# Mutating a minibinder against 5-hydroxyisourate hydrolase

The target was 5-hydroxyisourate hydrolase from Drosophilinae.

Target sequence: MDARKFSTHILDTSVGKAAANVRVTVSRLDEIQEWRSLRAAQTDADGRCLLLEPGQFPGGIYKLTFHVGAYYAERNVRTLYPAIDLIVDCSENQNYHIPLLLNPFGYSTYRGT

Starting binder: SLEGLTEEERREIYRLAEKSLEDIYKDLGGRKAEILIVVKKPILPSHSEELKRRERKLHAISDIIVERFRNQ

The two are predicted to dock like this:
Amino acid sequence: MDARKFSTHILDTSVGKAAANVRVTVSRLDEIQEWRSLRAAQTDADGRCLLLEPGQFPGGIYKLTFHVGAYYAERNVRTLYPAIDLIVDCSENQNYHIPLLLNPFGYSTYRGT
Amino acid sequence: SLEGLTEEERREIYRLAEKSLEDIYKDLGGRKAEILIVVKKPILPSHSEELKRRERKLHAISDIIVERFRNQ
């Protein structure tokens, strides 16, 4: 039984605040090398989102799509990015927490070590 | 760089960087951080001076955050 979970946290560094109500979609690479959409969720008031729960998170290569264009459009902010994709190899038996540091002109990600 | 920005703008850049770092440290729960990727839109010569200035400030905030983790 897979006890691990897949989660994210989004921080809008242009205002130093969590990015709430950002739509995030999760896809998994299948056997014929095509992305299969699994879930869509939205970040909460703290910018957090549980993407896949224990028991729903098999090994494989995943793509997180952060729909940041809509987030900034709601705030009347112009950005280059309608969406940001991060491709993550989730083959190790561990939790995956893939946060996003976001501003209208750039982004980065980090992990805890 | 911060050259050419007002003292008020520099203070705001550091304030936003520090506020962002506080959130990141909370998210890390005591673990050290590793920055995995950094993507920035280049500042284009054709952009207005107002846009270039805003881009510079946002890039500076990102740079401060990233440098903090490289020096931890």

All structures and outcomes below were computed predictions, and none was checked by experiment.

## Mutant 1

With binder Ile24 and Leu36 both changed to Tyr, predicted binding trailed far behind that of the starting design, which remained the incumbent. Ile24 had packed against target Leu11, Leu101 and Tyr110, and Leu36 against target Thr109, Tyr110 and Arg111. The mutant could not be placed reliably, perhaps because a bulky, hydroxyl-tipped ring did not fit.

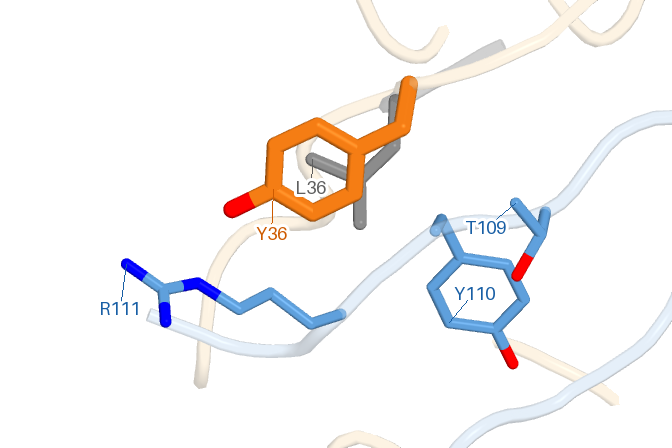
Leu36 to Tyr, with the old side chain gray, the new one orange, and target Thr109, Tyr110 and Arg111 blue. Only one of the repeated predictions is pictured each time, with dashes for its possible hydrogen bonds; the text follows the consensus of the predictions, so the two can differ.

## Mutant 2

For Leu36 to Phe, predicted binding stayed put. This strand residue kept its backbone hydrogen bond to target Thr109 while losing its packing there. The ring still covered target Tyr110 and Arg111, which apparently sufficed. Leucine was retained.

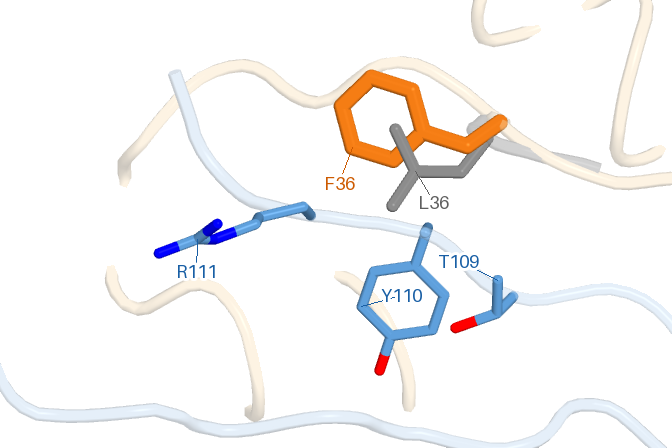
Leu36 to Phe beside target Thr109, Tyr110 and Arg111.

## Mutant 3

When it came to Asp23 to Ile with Ile37 to Asn, predicted binding got far better. In the first helix, Ile23 gave up a hydrogen bond to target His9 and lay against target Leu11 and Lys17, whose hydrocarbon portions plausibly suited it. Asn37 traded packing on target Thr109 for further hydrogen bonding. Neither mutation was tested alone, and both entered the incumbent.

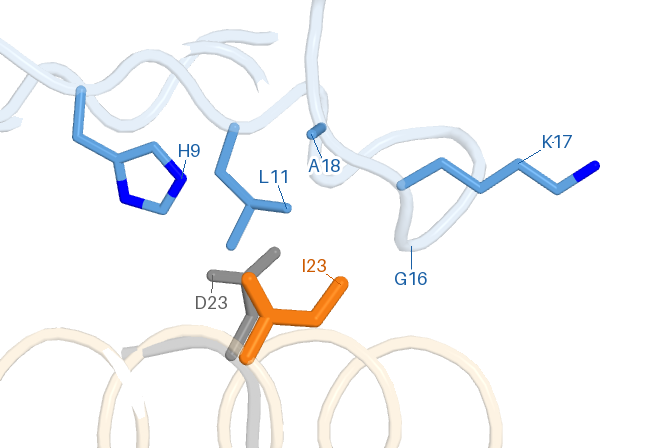
Asp23 to Ile near target His9, Leu11 and Lys17.

## Mutant 4

The modelled interface after Glu34 to Asp and Ser62 to Thr was plausibly less stable, and the incumbent stood. Asp34 kept its backbone pairing with target Arg111, and Thr62 gained a hydrogen bond to target Asn103. The cost may have arisen nearby, where binder Arg31 lost packing on target Gly112 and Thr113, and binder Leu36 on target Tyr110.

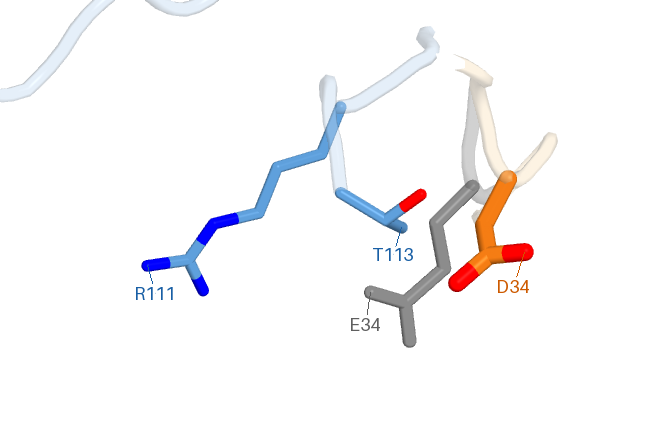
Glu34 to Asp beside target Arg111 and Thr113.

## Mutant 5

Leu16 to Val was modelled next, and it appeared to impair binding severely. Both side chains touched target Val15, so the contacts did not readily explain so large a loss. Valine is shorter and less suited to helices, either of which might have mattered. Leucine stayed.

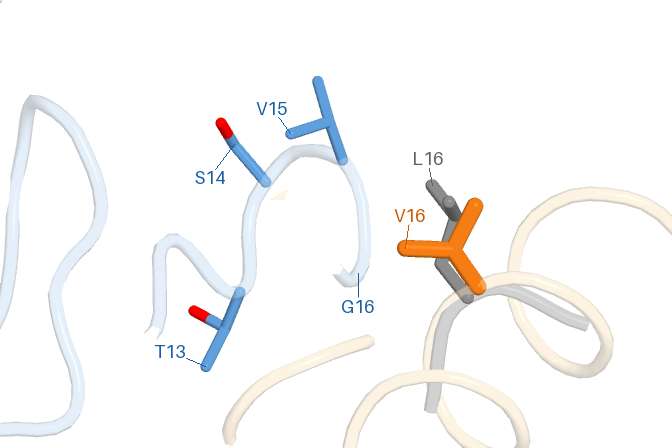
Leu16 to Val near target Ser14, Val15 and Gly16.

## Mutant 6

Predicted binding by the Leu58 to Lys, Phe69 to Tyr mutant fell far below the incumbent's, and the pair was dropped. No reliable arrangement emerged. In the second helix, Leu58 had nestled among target Ser14, Asn103, Pro104 and Phe105, while Phe69 met target Leu101 and Tyr110. Burying a charge or a hydroxyl in these sites may have been costly.

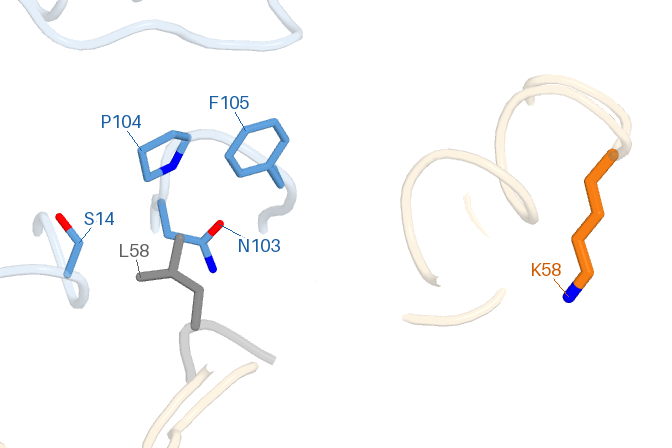
Leu58 to Lys, overlaid on the earlier design's pose, among target Ser14, Asn103, Pro104 and Phe105.

## Mutant 7

For Lys41 to Ala, predicted binding went up. This loop residue kept its backbone hydrogen bond to target Phe105, and its packing shifted from target Leu80 to that phenylalanine. A methyl group may have fitted there more easily than a long, charged chain. The mutant became the incumbent.

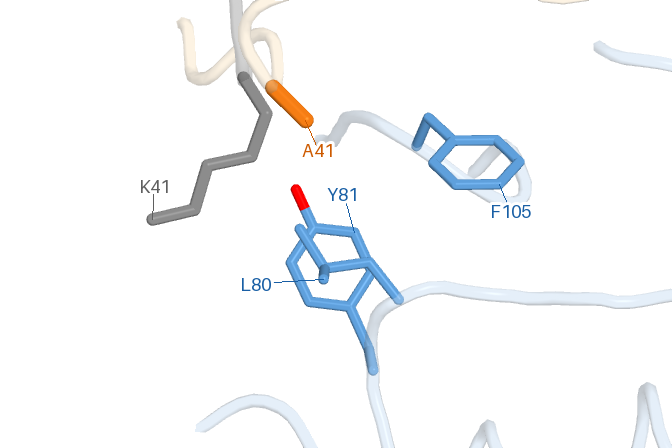
Lys41 to Ala near target Leu80, Tyr81 and Phe105.

## Mutant 8

As for Asn37 to Ser with Glu55 to Met, predicted binding got better, and both were carried forward. Asn37 had only grazed the target in the incumbent, whereas Ser37 restored backbone pairing with target Thr109. Met55 offered target Phe105 a nonpolar neighbor in place of an acid. Either mutation could have supplied the gain.

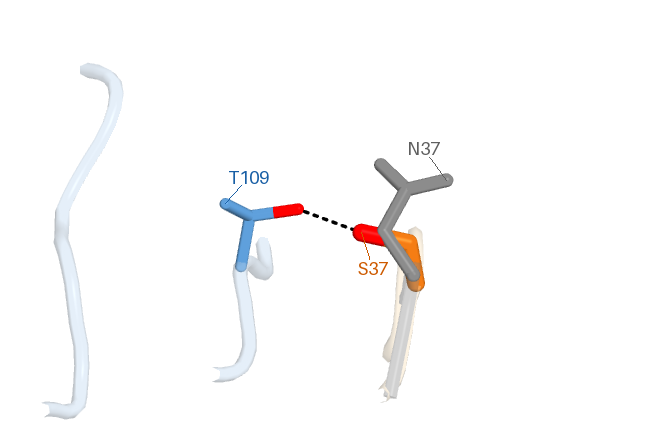
Asn37 to Ser beside target Thr109.

## Mutant 9

After Lys40 to Met and Phe69 to Met, the modelled interface was plausibly as stable as before, and neither was adopted. Binder position 40 remained peripheral. Met69 lost contact with target Leu101 but still met target Tyr110, suggesting that a flexible nonpolar chain could replace the ring.

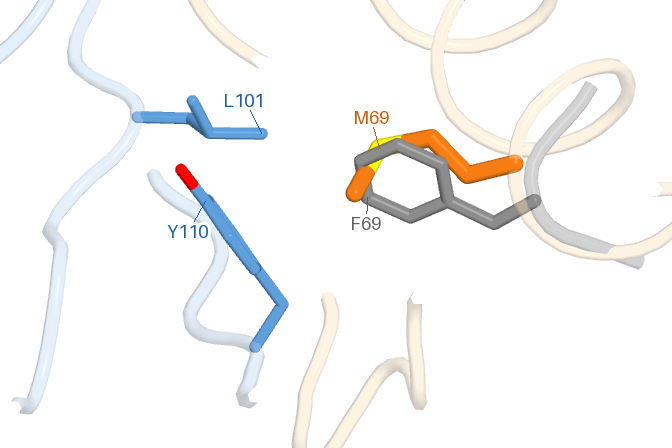
Phe69 to Met beside target Leu101 and Tyr110.

## Mutant 10

Modelling Leu36 to Trp with Leu58 to Asn suggested impaired binding, so both leucines stayed. Trp36 no longer packed against target Thr109 or Tyr110, and binder Glu34 lost its salt bridge to target Arg111. Asn58 lost target Ser14 and Pro104. Poorer packing at either site could have been responsible.

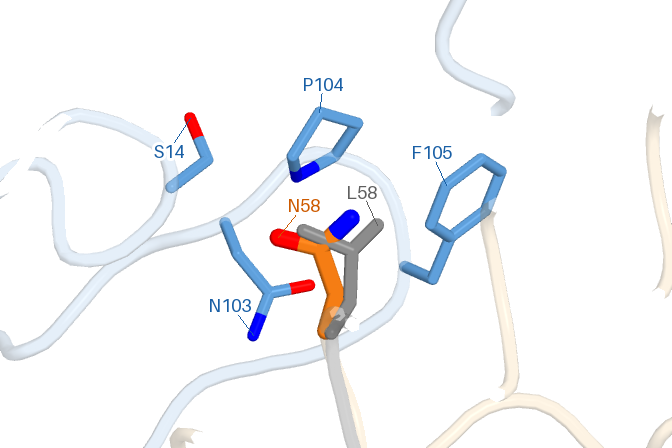
Leu58 to Asn among target Ser14, Asn103, Pro104 and Phe105.

## Mutant 11

Predicted binding by the Asp27 to Ser, Val38 to Ser mutant resembled that of the incumbent, which was kept. Ser27 replaced a salt bridge to target Arg48 with a hydrogen bond and lost target His9 and His97. Ser38 gained a hydrogen bond to target Ser108. These changes either offset each other or mattered little.

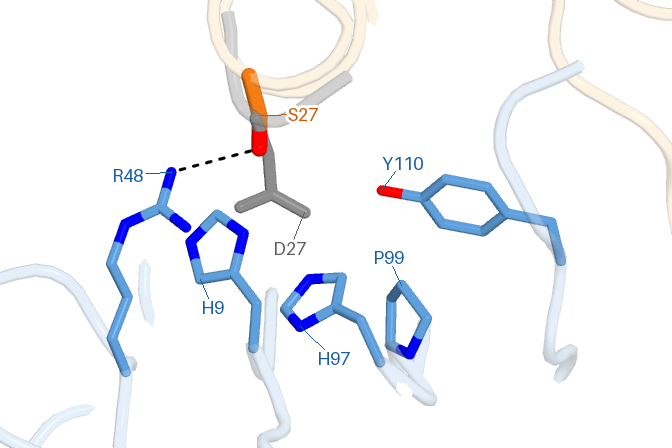
Asp27 to Ser near target His9, Arg48 and His97.

## Mutant 12

For Leu36 to His with His59 to Val, predicted binding went down, and neither was kept. Binder position 59 had scarcely reached the target. His36, like tryptophan, lost packing on target Tyr110, and the salt bridge from binder Glu34 to target Arg111 again disappeared. The tolerated phenylalanine had preserved that packing, which hinted at its importance.

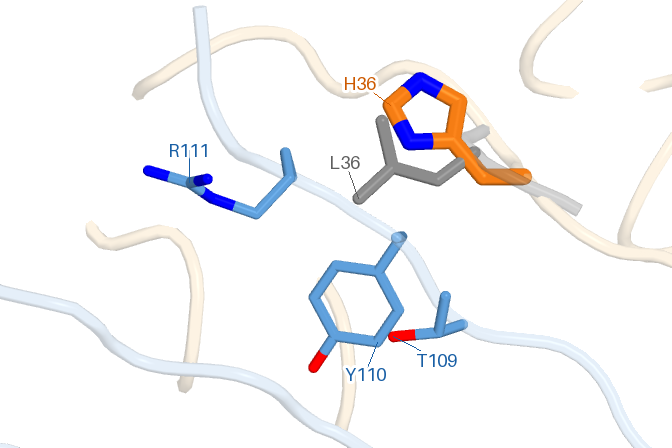
Leu36 to His beside target Thr109, Tyr110 and Arg111.

## Mutant 13

When it came to Leu28 to Tyr with Ala33 to Glu, predicted binding got worse, and the incumbent stood. Tyr28 left target Tyr110 to hydrogen-bond with target His97. Target Tyr110 also lost binder Ile24 and met Glu33 instead. Exchanging nonpolar neighbors for an acid plausibly suited the ring poorly.

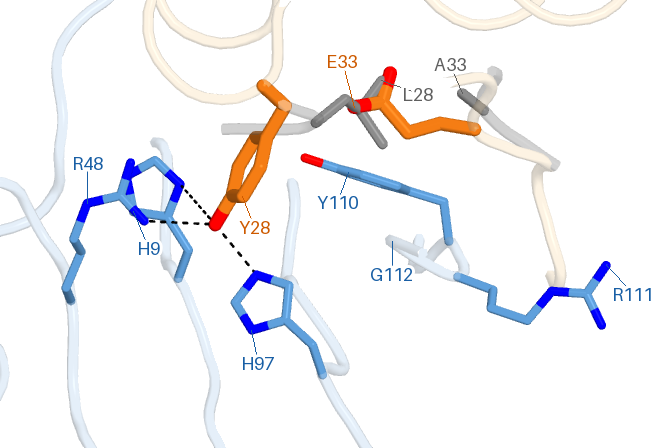
Leu28 to Tyr and Ala33 to Glu near target His97 and Tyr110.

## Mutant 14

The modelled interface after Ile23 to Val and Asp27 to Ser was plausibly just as stable, leaving the incumbent in place. Val23 kept target Leu11 but lost target Lys17, against which binder Lys19 now packed. Ser27 again hydrogen-bonded to target Arg48, suggesting that the salt bridge there was dispensable.

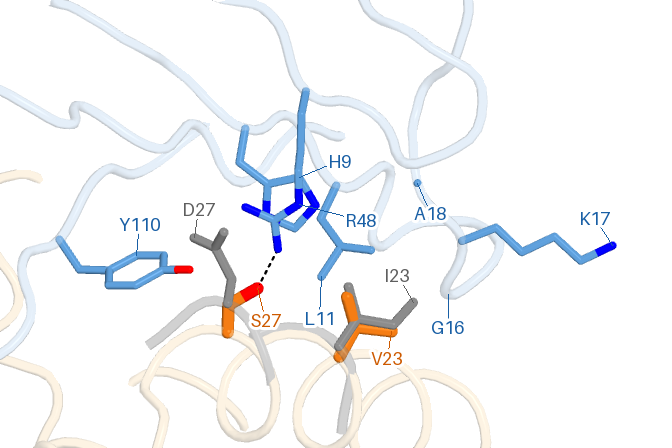
Ile23 to Val and Asp27 to Ser near target Leu11, Lys17 and Arg48.

## Mutant 15

Arg31 to Leu, once modelled, appeared to leave binding unaffected. Both side chains lay against target Gly112 and Thr113, so this loop contact seemed not to need a charge. Arginine was retained.

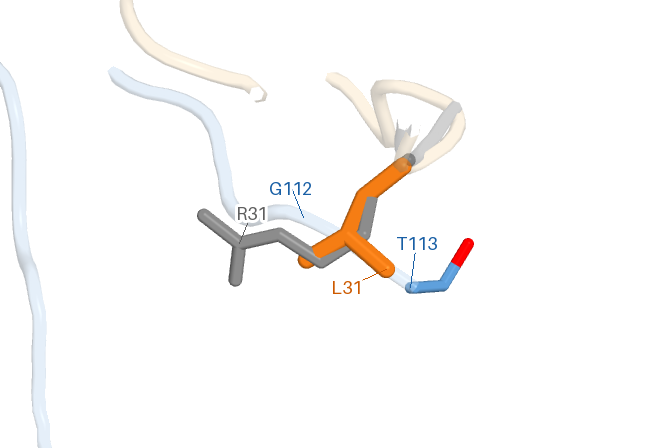
Arg31 to Leu beside target Gly112 and Thr113.

## Mutant 16

Predicted binding by the Leu51 to Val, Ile61 to Tyr mutant trailed the incumbent's by a wide margin, and both were discarded. Tyr61 reached target Thr13 and hydrogen-bonded to its backbone, but binder Val51 and Leu58 both lost target Phe105. Uncovering that ring, whether through shortening or added bulk, probably outweighed the new bond.

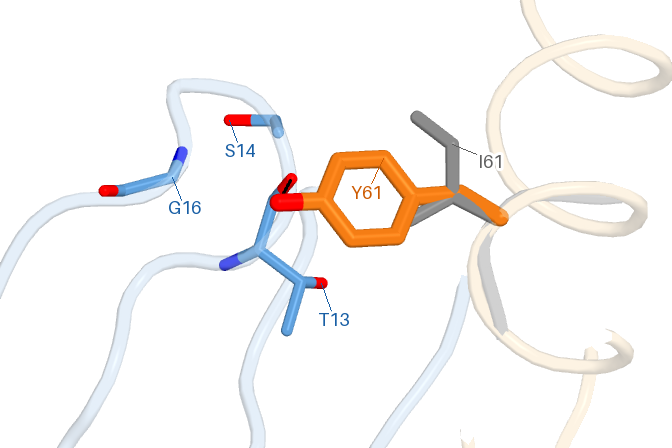
Ile61 to Tyr near target Thr13, Ser14 and Gly16.

## Mutant 17

For Ser20 to Glu, predicted binding held level, and serine stayed. Glu20 reached target Leu11 and Thr13 and hydrogen-bonded to the backbone of target Gly16 and Lys17. Meanwhile, binder Leu28 lost target Tyr110 and binder Leu58 lost target Phe105, possibly cancelling the gains.

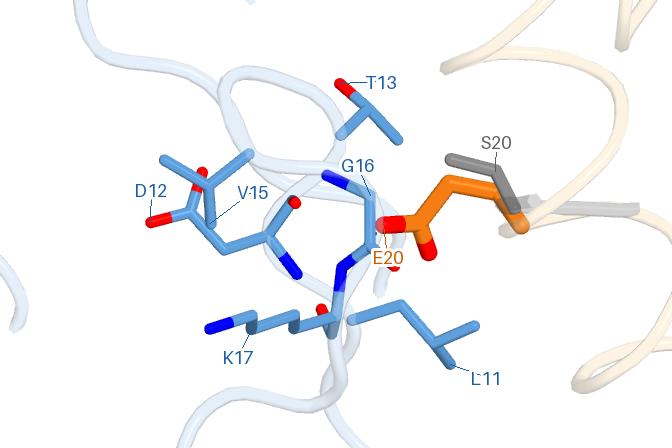
Ser20 to Glu near target Leu11, Thr13, Gly16 and Lys17.

## Mutant 18

As for Met55 to Ile, predicted binding stayed where it was. Both residues packed against target Phe105, which apparently accepted either nonpolar shape. Methionine was kept.

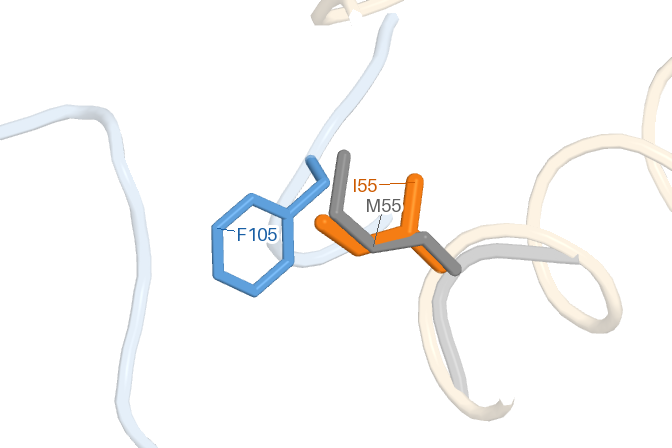
Met55 to Ile beside target Phe105.

## Mutant 19

After Val39 to Arg, the modelled interface was plausibly as stable as before, and valine remained. Arg39 preserved both backbone pairing and packing with target Tyr107, its hydrocarbon stem presumably standing in for valine.

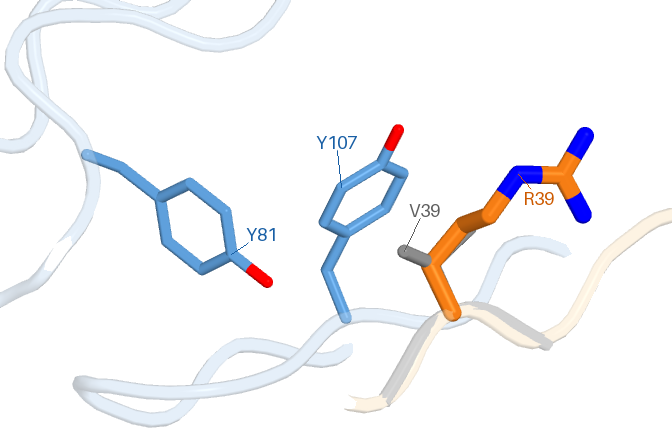
Val39 to Arg near target Tyr81 and Tyr107.

## What the target favored

The best design was mutant 8, with far stronger predicted binding than the start. Its net mutations were Asp23 to Ile, Ile37 to Ser, Lys41 to Ala and Glu55 to Met.

Final binder: SLEGLTEEERREIYRLAEKSLEIIYKDLGGRKAEILSVVKAPILPSHSEELKRRMRKLHAISDIIVERFRNQ

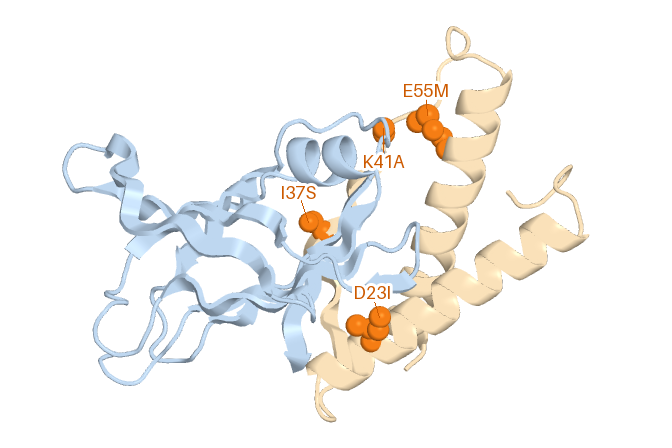
The final complex, with the target pale blue, the binder pale orange, and side chains that differ from the start as orange spheres.

The predictions favored a binder that paired its backbone with the target's terminal stretch, Phe105 to Thr113, through binder positions 32, 34, 36, 37, 39 and 41. Along this edge they favored leucine or phenylalanine at 36, covering target Tyr110, and a small alanine over lysine at 41.

The binder's helices supplied mostly nonpolar packing. In the first, the favored designs had leucine at 16, isoleucine or valine at 23 against target Leu11, and Ile24 and Leu28 against target Tyr110. In the second, they surrounded target Phe105 with Leu51, Leu58 and methionine or isoleucine at 55, and accepted phenylalanine or methionine at 69. Binder positions 20, 27, 31, 38, 39 and 40 tolerated the replacements tried.

The predictions argued most directly against shortening binder Leu16 to valine. Paired mutations, which left the blame less certain, also argued against polar residues at 58, a shorter residue at 51, tyrosine at 24, 28 or 61, and tyrosine, tryptophan or histidine at 36. New hydrogen bonds brought no predicted gain when packing around target Phe105 or Tyr110 was lost.